How can a small protein grip a surface made largely of loops, where acidic and basic side chains mingle with serines and aromatic rings? Polar groups give up water when covered, so they need suitable new partners. That is the problem this site on a WapI family immunity protein from Bacillota poses for a 64-residue minibinder. All structures and binding effects here are predicted by computation, not measured at the bench.

Target: MAKVKDLEGNLEFEIWLIKNEMLDYNPKRSDYENWIPFTLRLNLPNRVSLIEEDAKATMTIFEIENMIHGIENVLGHLECRKKCIYTFSSSESFFELKLETIPEDNVIEIELWINVGSQTKGKIYGFDEGVRFIISKDELYNFSRIFKENYSEIKFLQIGKE

Starting binder: NVKISVSVTKYDDGDIKIRIYIDFPDDDISVYITIKIRDGRLYIIIKVEYKDEVLAELELSFDL

Co-folded model of the target and the binder:
């Protein structure tokens, strides 16, 4: 599972791309028409926010590759001690993610917003829950590496289905 | 130039999801539309992005 913790280890954000019956992938379709199921967890000291499998949450290939490249760009800018802001917004509005380098301290600020409707299976909507915290460069690098491995594994299995 | 992609998914439990992507590359605008029915409730989500930043988002839902 791709995860990041804050500097103190009190907060944890995880994404997991999964292979289940909701996987809708064909290598002959455009990246906007290939959908990968996912789960998401935000672990706070006093509660957990989840997008579970029964939320039927998916992201396109386009979105996943955009996030991979955006994270790599953030890491590259921080390595050069430069400001960089990357934002990701799920096309189905399950979550939003913002990464901002803080070059002075050699860290990254992460902001995560989770759509309450995705947590309540649509019983409540119209607002997001969010958190902002600081992560190290190593945490984001490891998240990126594991997320790419997770993505590659799913793509590899789908190539075998042709 | 305008690019349109449409995905329609029917799930085994009767849920339906229609997802539409409209790209206006000359204006750096992307529009995402999700229409889904889940547990007897209809959802309509429209998101407009300009240069990959969310410009506007509308979420509507109601019981069927």
């Amino acid at each position: 599972m791709a995860k990041v913790k804050d500097l103190e280890g009190n907060l944890e954000f995880e994404i997991w791309l999964i292979k289940n019956e909701m996987l809708d992938y064909n290598p002959k379709r455009s990246d906007y028409e290939n959908w990968i199921p996912f789960t998401l967890r935000l672990n706070l000291p006093n509660r957990v926010s989840l997008i579970e499998e029964d939320a039927k949450a998916t992201m396109t290939i386009f979105e996943i590759e955009n996030m991979i490249h955006g994270i790599e760009n953030v890491l590259g800018h921080l390595e050069c001690r430069k400001k960089c802001i990357y934002t990701f917004s799920s096309s189905e509005s399950f979550f939003e993610l913002k990464l901002e380098t803080i070059p002075e301290d050699n860290v990254i600020e992460i902001e995560l917003w989770i759509n309450v409707g995705s947590q309540t299976k649509g019983k409540i909507y119209g607002f997001d829950e969010g958190v902002r915290f600081i992560i190290s460069k190593d945490e984001l690098y490891n998240f990126s590496r594991i997320f790419k491995e997770n993505y590659s594994e799913i793509k590899f299995l789908q190539i075998g289905k042709e | 130039n305008v690019k349109i992609s449409v995905s329609v998914t029917k799930y085994d439990d009767g849920d339906i999801k229609i997802r539409i992507y409209i790209d206006f590359p000359d204006d750096d605008i992307s529009v995402y539309i999700t229409i889904k029915i889940r547990d007897g409730r209809l959802y309509i989500i429209i998101k407009v992005e300009y240069k990959d930043e969310v410009l506007a988002e509308l979420e509507l839902s109601f019981d069927l």

Each mutant is made from and compared with the incumbent, the best design so far. Edited residues always belong to the binder.

## Positions 38 and 43

What do R38→Y and Y43→W do together? Predicted affinity increases, and both edits are kept. On strand 3, R38 hydrogen-bonds to the backbone of target D54 and A55, whereas Y38 rests against target K56. On strand 4, W43 trades tyrosine's backbone hydrogen bonds for packing across target G117, S118, K121 and G122. Either edit could be responsible.

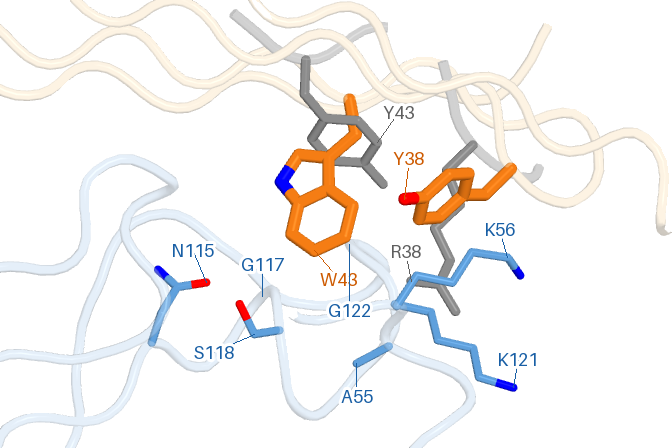
R38→Y and Y43→W are shown near target K56, K121 and G122, with old side chains gray, new ones orange and target residues blue. Dashes in these pictures mark polar contacts in a single prediction; some don't hold up in repeat predictions, and the text doesn't count them.

## Positions 7 and 49

How does S7→Q with E49→Y fare? This mutant is predicted to bind better and becomes the incumbent. E49, on strand 4, only grazes target S89, while Y49 hydrogen-bonds to the backbone of S89 and S91 and lies against S91. Q7 brushes target E33 and W35, where serine has no steady partner. The contacts point to the tyrosine, though neither edit is isolated.

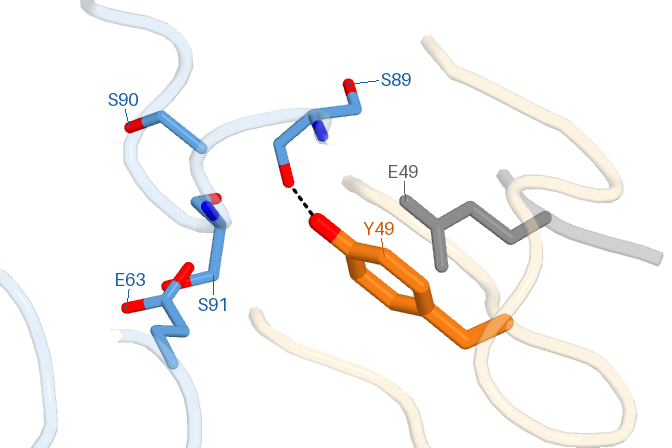
E49→Y is shown beside target S89, S90 and S91.

## Position 19

What follows from R19→Q alone? Predicted affinity decreases, so arginine stays. From strand 2, R19 forms salt bridges with target D24 and E92, lies against W35 and hydrogen-bonds to T58. Glutamine still reaches the last three, but being neutral it forms neither salt bridge, which probably explains the loss.

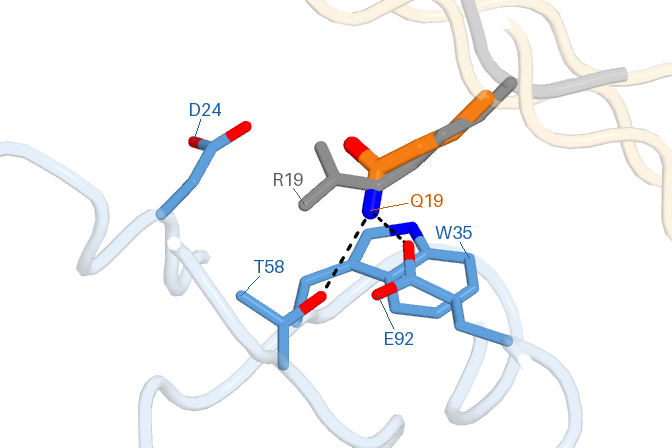
R19→Q appears among target D24, W35, T58 and E92.

## Positions 41 and 60

What about R41→Q with L60→I? Predicted affinity is about the same, and the incumbent stands. Q41, on strand 4, loses arginine's backbone hydrogen bond to target G122 but still touches K123, which gains a salt bridge from binder D39, perhaps in compensation. Either side chain at 60 only skims target Y125.

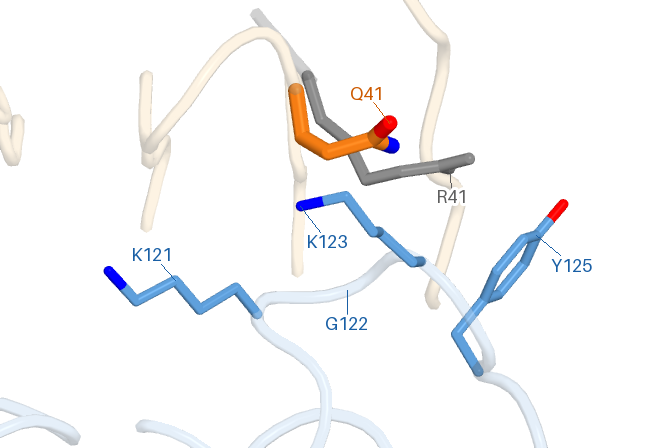
R41→Q is drawn with target G122, K123 and Y125.

## Positions 15 and 19

How do D15→M and R19→N, both on strand 2, compare with the incumbent? The mutant is inferior by the score and is dropped. M15 still touches target K56 but lacks aspartate's salt bridges to K56 and K121. N19 hydrogen-bonds to target E92 in place of arginine's two bridges. Lost charge pairing at either position is a plausible cause.

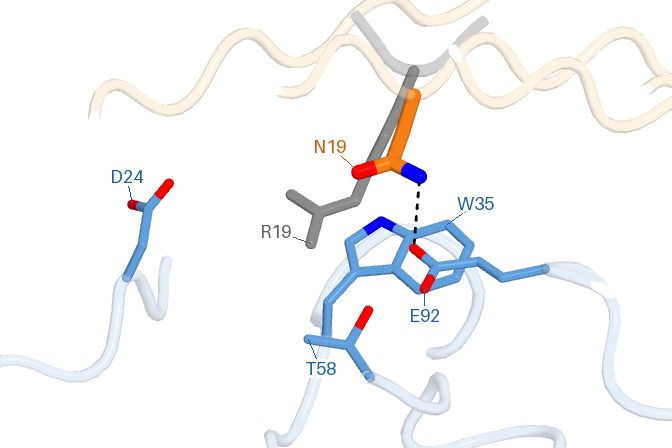
R19→N is shown with target D24, W35, T58 and E92.

## Positions 11 and 59

What happens with Y11→M and E59→K? The predicted loss is large, and neither is kept. M11 touches target M22 and K56, as tyrosine does. On strand 5, however, K59 gives up glutamate's hydrogen bond to target N115 and its contact with Y125, finding no firm replacement. That makes the charge reversal the likelier cause.

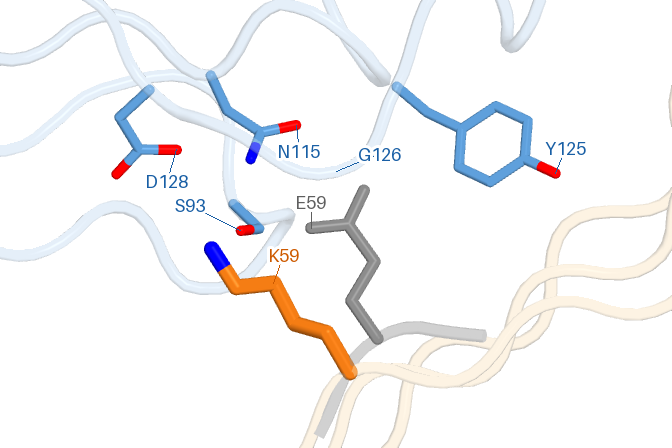
E59→K appears near target N115, Y125 and D128.

## Positions 7 and 17

Where do Q7→N and K17→R lead? Predicted binding is essentially unchanged, so the incumbent remains. On strand 2, R17 reproduces lysine's salt bridge to target E92 and its hydrogen bond to the K56 backbone, suggesting that either cation serves. N7 replaces glutamine's light contacts with a hydrogen bond to target D24.

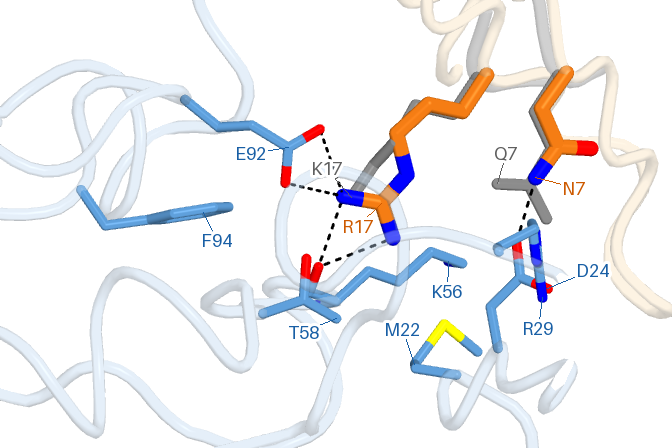
K17→R and Q7→N are drawn with target D24, K56 and E92.

## Positions 7 and 19

What is the effect of Q7→A with R19→T? The mutant is predicted to bind far worse and is set aside. T19 retains contact with target W35 but loses D24, T58 and E92, while A7 loses only glancing contacts. Threonine seems too short, besides being uncharged, to stand in for arginine.

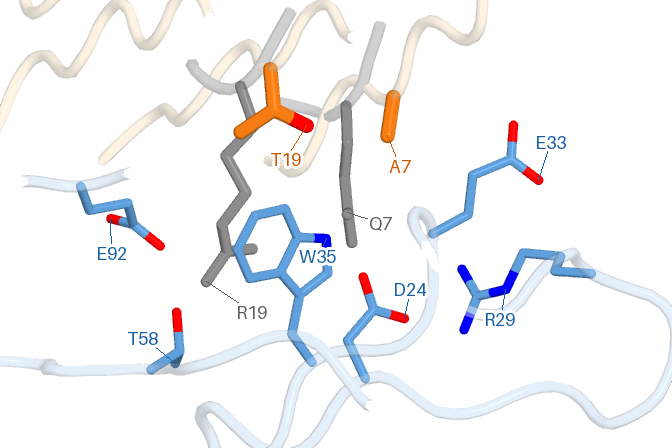
R19→T and Q7→A are shown among target D24, E33, W35 and E92.

## Positions 11 and 13

How does the binder respond to Y11→S and D13→G? These edits are expected to reduce affinity and are discarded. On strand 1, serine touches target E21 instead of covering M22 and K56. In the adjoining loop, glycine removes a salt bridge to target K56 and may add flexibility. Both edits thus take partners away from the same lysine.

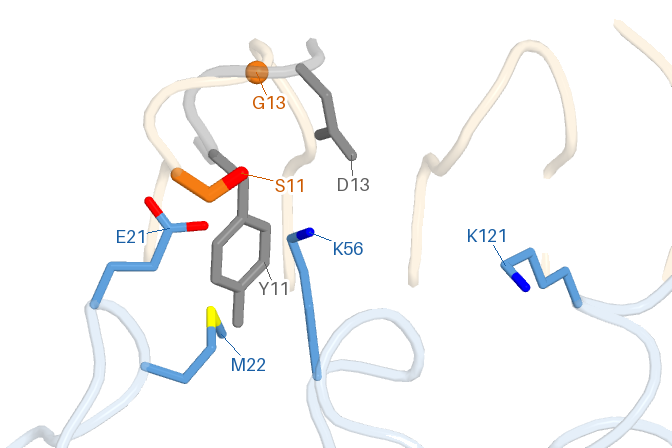
Y11→S and D13→G appear beside target E21, M22 and K56.

## Positions 12 and 57

What comes of reversing two charges, D12→K and E57→K? There is a predicted gain, and both carry forward. On strand 5, E57 sits near the like charge of target E96, whereas K57 forms a salt bridge with D128 and a hydrogen bond to S93. Turning repulsion into attraction probably helps, though loop residue K12 also makes a new contact with target E21.

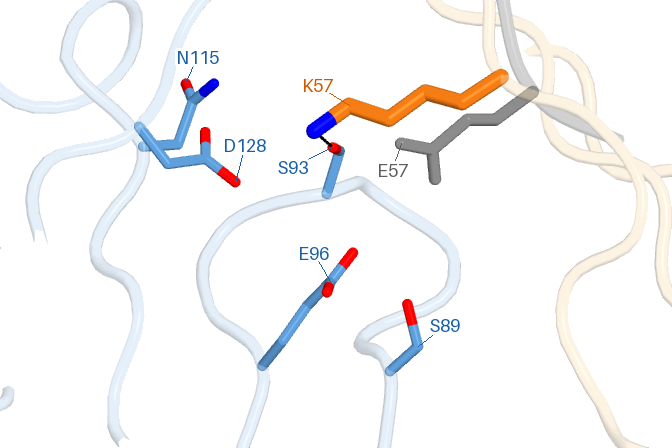
E57→K is shown with target S93, E96 and D128.

## Positions 21 and 36

What do Y21→D and K36→R bring? Predicted affinity decreases sharply, and the incumbent holds. D21, on strand 2, loses most of tyrosine's contact with target Y32. On strand 3, R36 pairs with target E92 and presses against F94, which lysine only brushes, yet binder Y49 loses its hold on target S90 and S91. Either lost patch may outweigh the new salt bridge.

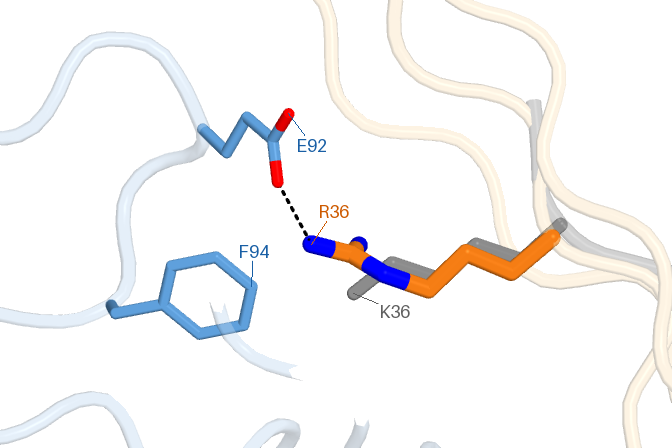
K36→R is drawn beside target E92 and F94.

## Positions 43 and 59

How do W43→V and E59→D turn out? The pair gives a predicted loss and is not retained. V43 only grazes target G122, giving up tryptophan's broad contact. D59 keeps the hydrogen bond to target N115 but loses glutamate's contact with Y125 and its bond to the G126 backbone. This mutant cannot separate the two effects.

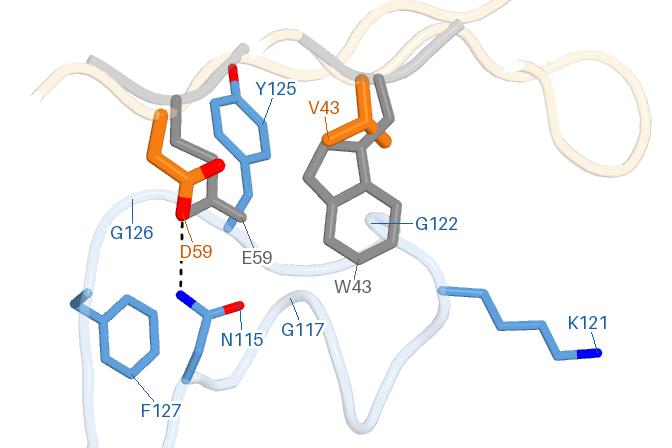
W43→V and E59→D appear near target N115, G122, Y125 and G126.

## Positions 19 and 38

What if R19→G accompanies Y38→L? The mutant is far inferior by the score and is dropped. L38 preserves contact with target K56 and adds A55. Glycine, having no side chain, forfeits arginine's bonds to target D24, T58 and E92 and scarcely meets W35, which is probably the main cost.

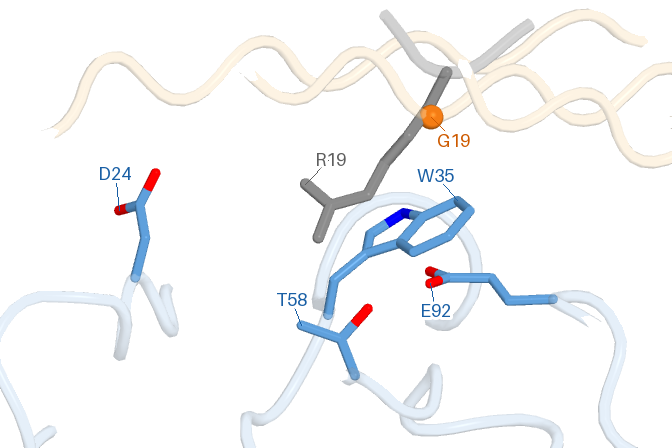
R19→G is drawn among target D24, W35, T58 and E92.

## Position 7

What does Q7→T do by itself? It is expected to reduce affinity, so glutamine stays. In the current incumbent, Q7 extends from strand 1 to hydrogen-bond with target W35 and the E33 backbone. Threonine makes neither bond, presumably for lack of reach.

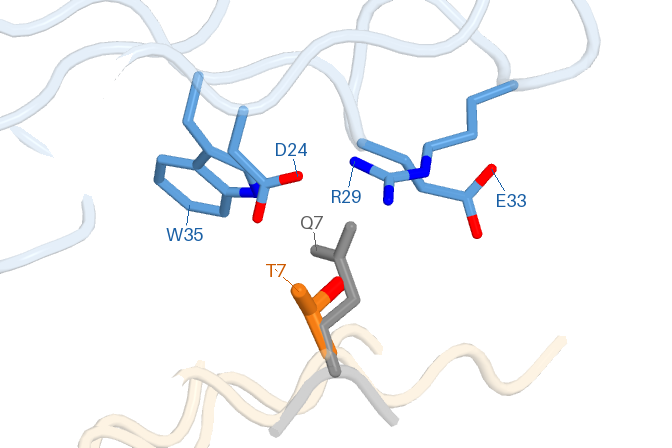
Q7→T is shown near target D24, E33 and W35.

## Position 43

And W43→I on its own? Predicted affinity increases, making this mutant the incumbent. Isoleucine touches only target G122, whereas tryptophan also covers G117, S118 and K121, so the contacts do not explain the gain. A β-branched side chain may suit the strand, in which case the earlier valine mutant could owe its loss to E59→D.

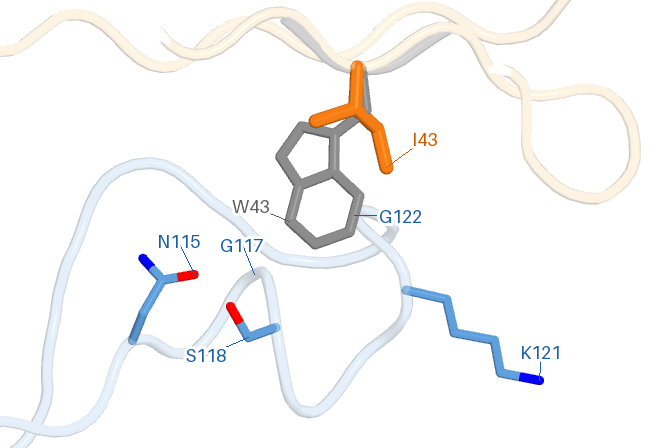
W43→I appears beside target G117, S118, K121 and G122.

## Positions 3 and 48

What results from K3→Y with V48→I? Predicted affinity stays roughly level, and neither edit is adopted. On strand 1, Y3 touches and hydrogen-bonds to target E33, where lysine has no steady contact. Neither residue at 48 engages the target. An added hydrogen bond may merely replace one made to water.

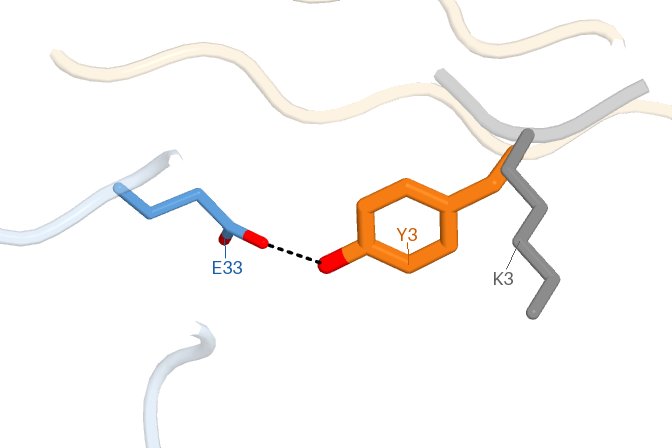
K3→Y is drawn with target E33.

## Position 36

How does K36→F perform? It is predicted to bind worse, and lysine is retained. K36 only skims target F94. Phenylalanine instead settles against target K56, while binder Y38 shifts from there to target K121, hinting that the two rings compete for one surface.

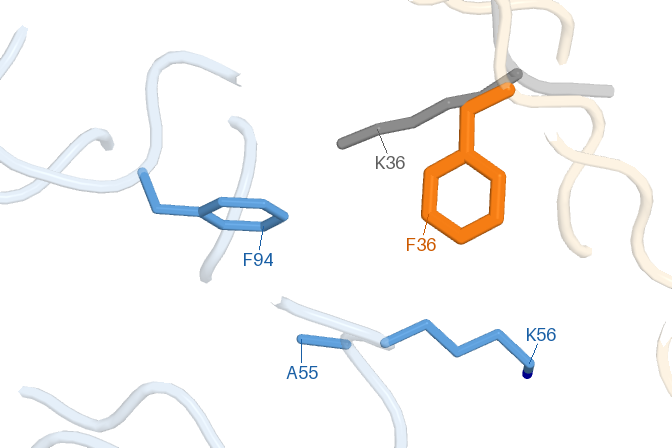
K36→F is shown near target A55, K56 and F94.

## The resulting binder

Which design is best overall? It is the W43→I mutant, which differs from the start by S7→Q, D12→K, R38→Y, Y43→I, E49→Y and E57→K. It is predicted to bind far better than the starting binder, and its interface is modelled with confidence.

Final binder: NVKISVQVTKYKDGDIKIRIYIDFPDDDISVYITIKIYDGRLIIIIKVYYKDEVLAKLELSFDL

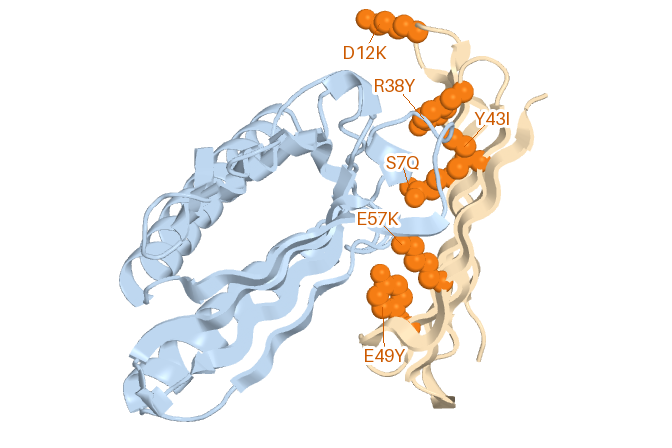
The whole complex shows the target in pale blue and the binder in pale orange, with side chains that differ from the start as orange spheres.

What does this target want from a binder? The predictions most consistently favor arginine at 19, spanning target D24 and E92 beside W35, since every mutant replacing it fares worse. Single edits also support glutamine over threonine at 7, isoleucine over tryptophan at 43, and lysine over phenylalanine at 36.

With less certainty, because these edits come in pairs, the predictions favor cations at 17 and 57 facing target acids, glutamate at 59 reaching target N115, and tyrosines at 21 and 49 against target Y32 and the S89–S91 loop. Around target K56, they favor binder tyrosines at 11 and 38 and aspartates at 13 and 15.

They argue against shortening the polar side chains at 7, 19 and 59, placing an acid at 57 or a lysine at 59, and adding contacts at 36 at the expense of those the binder already makes.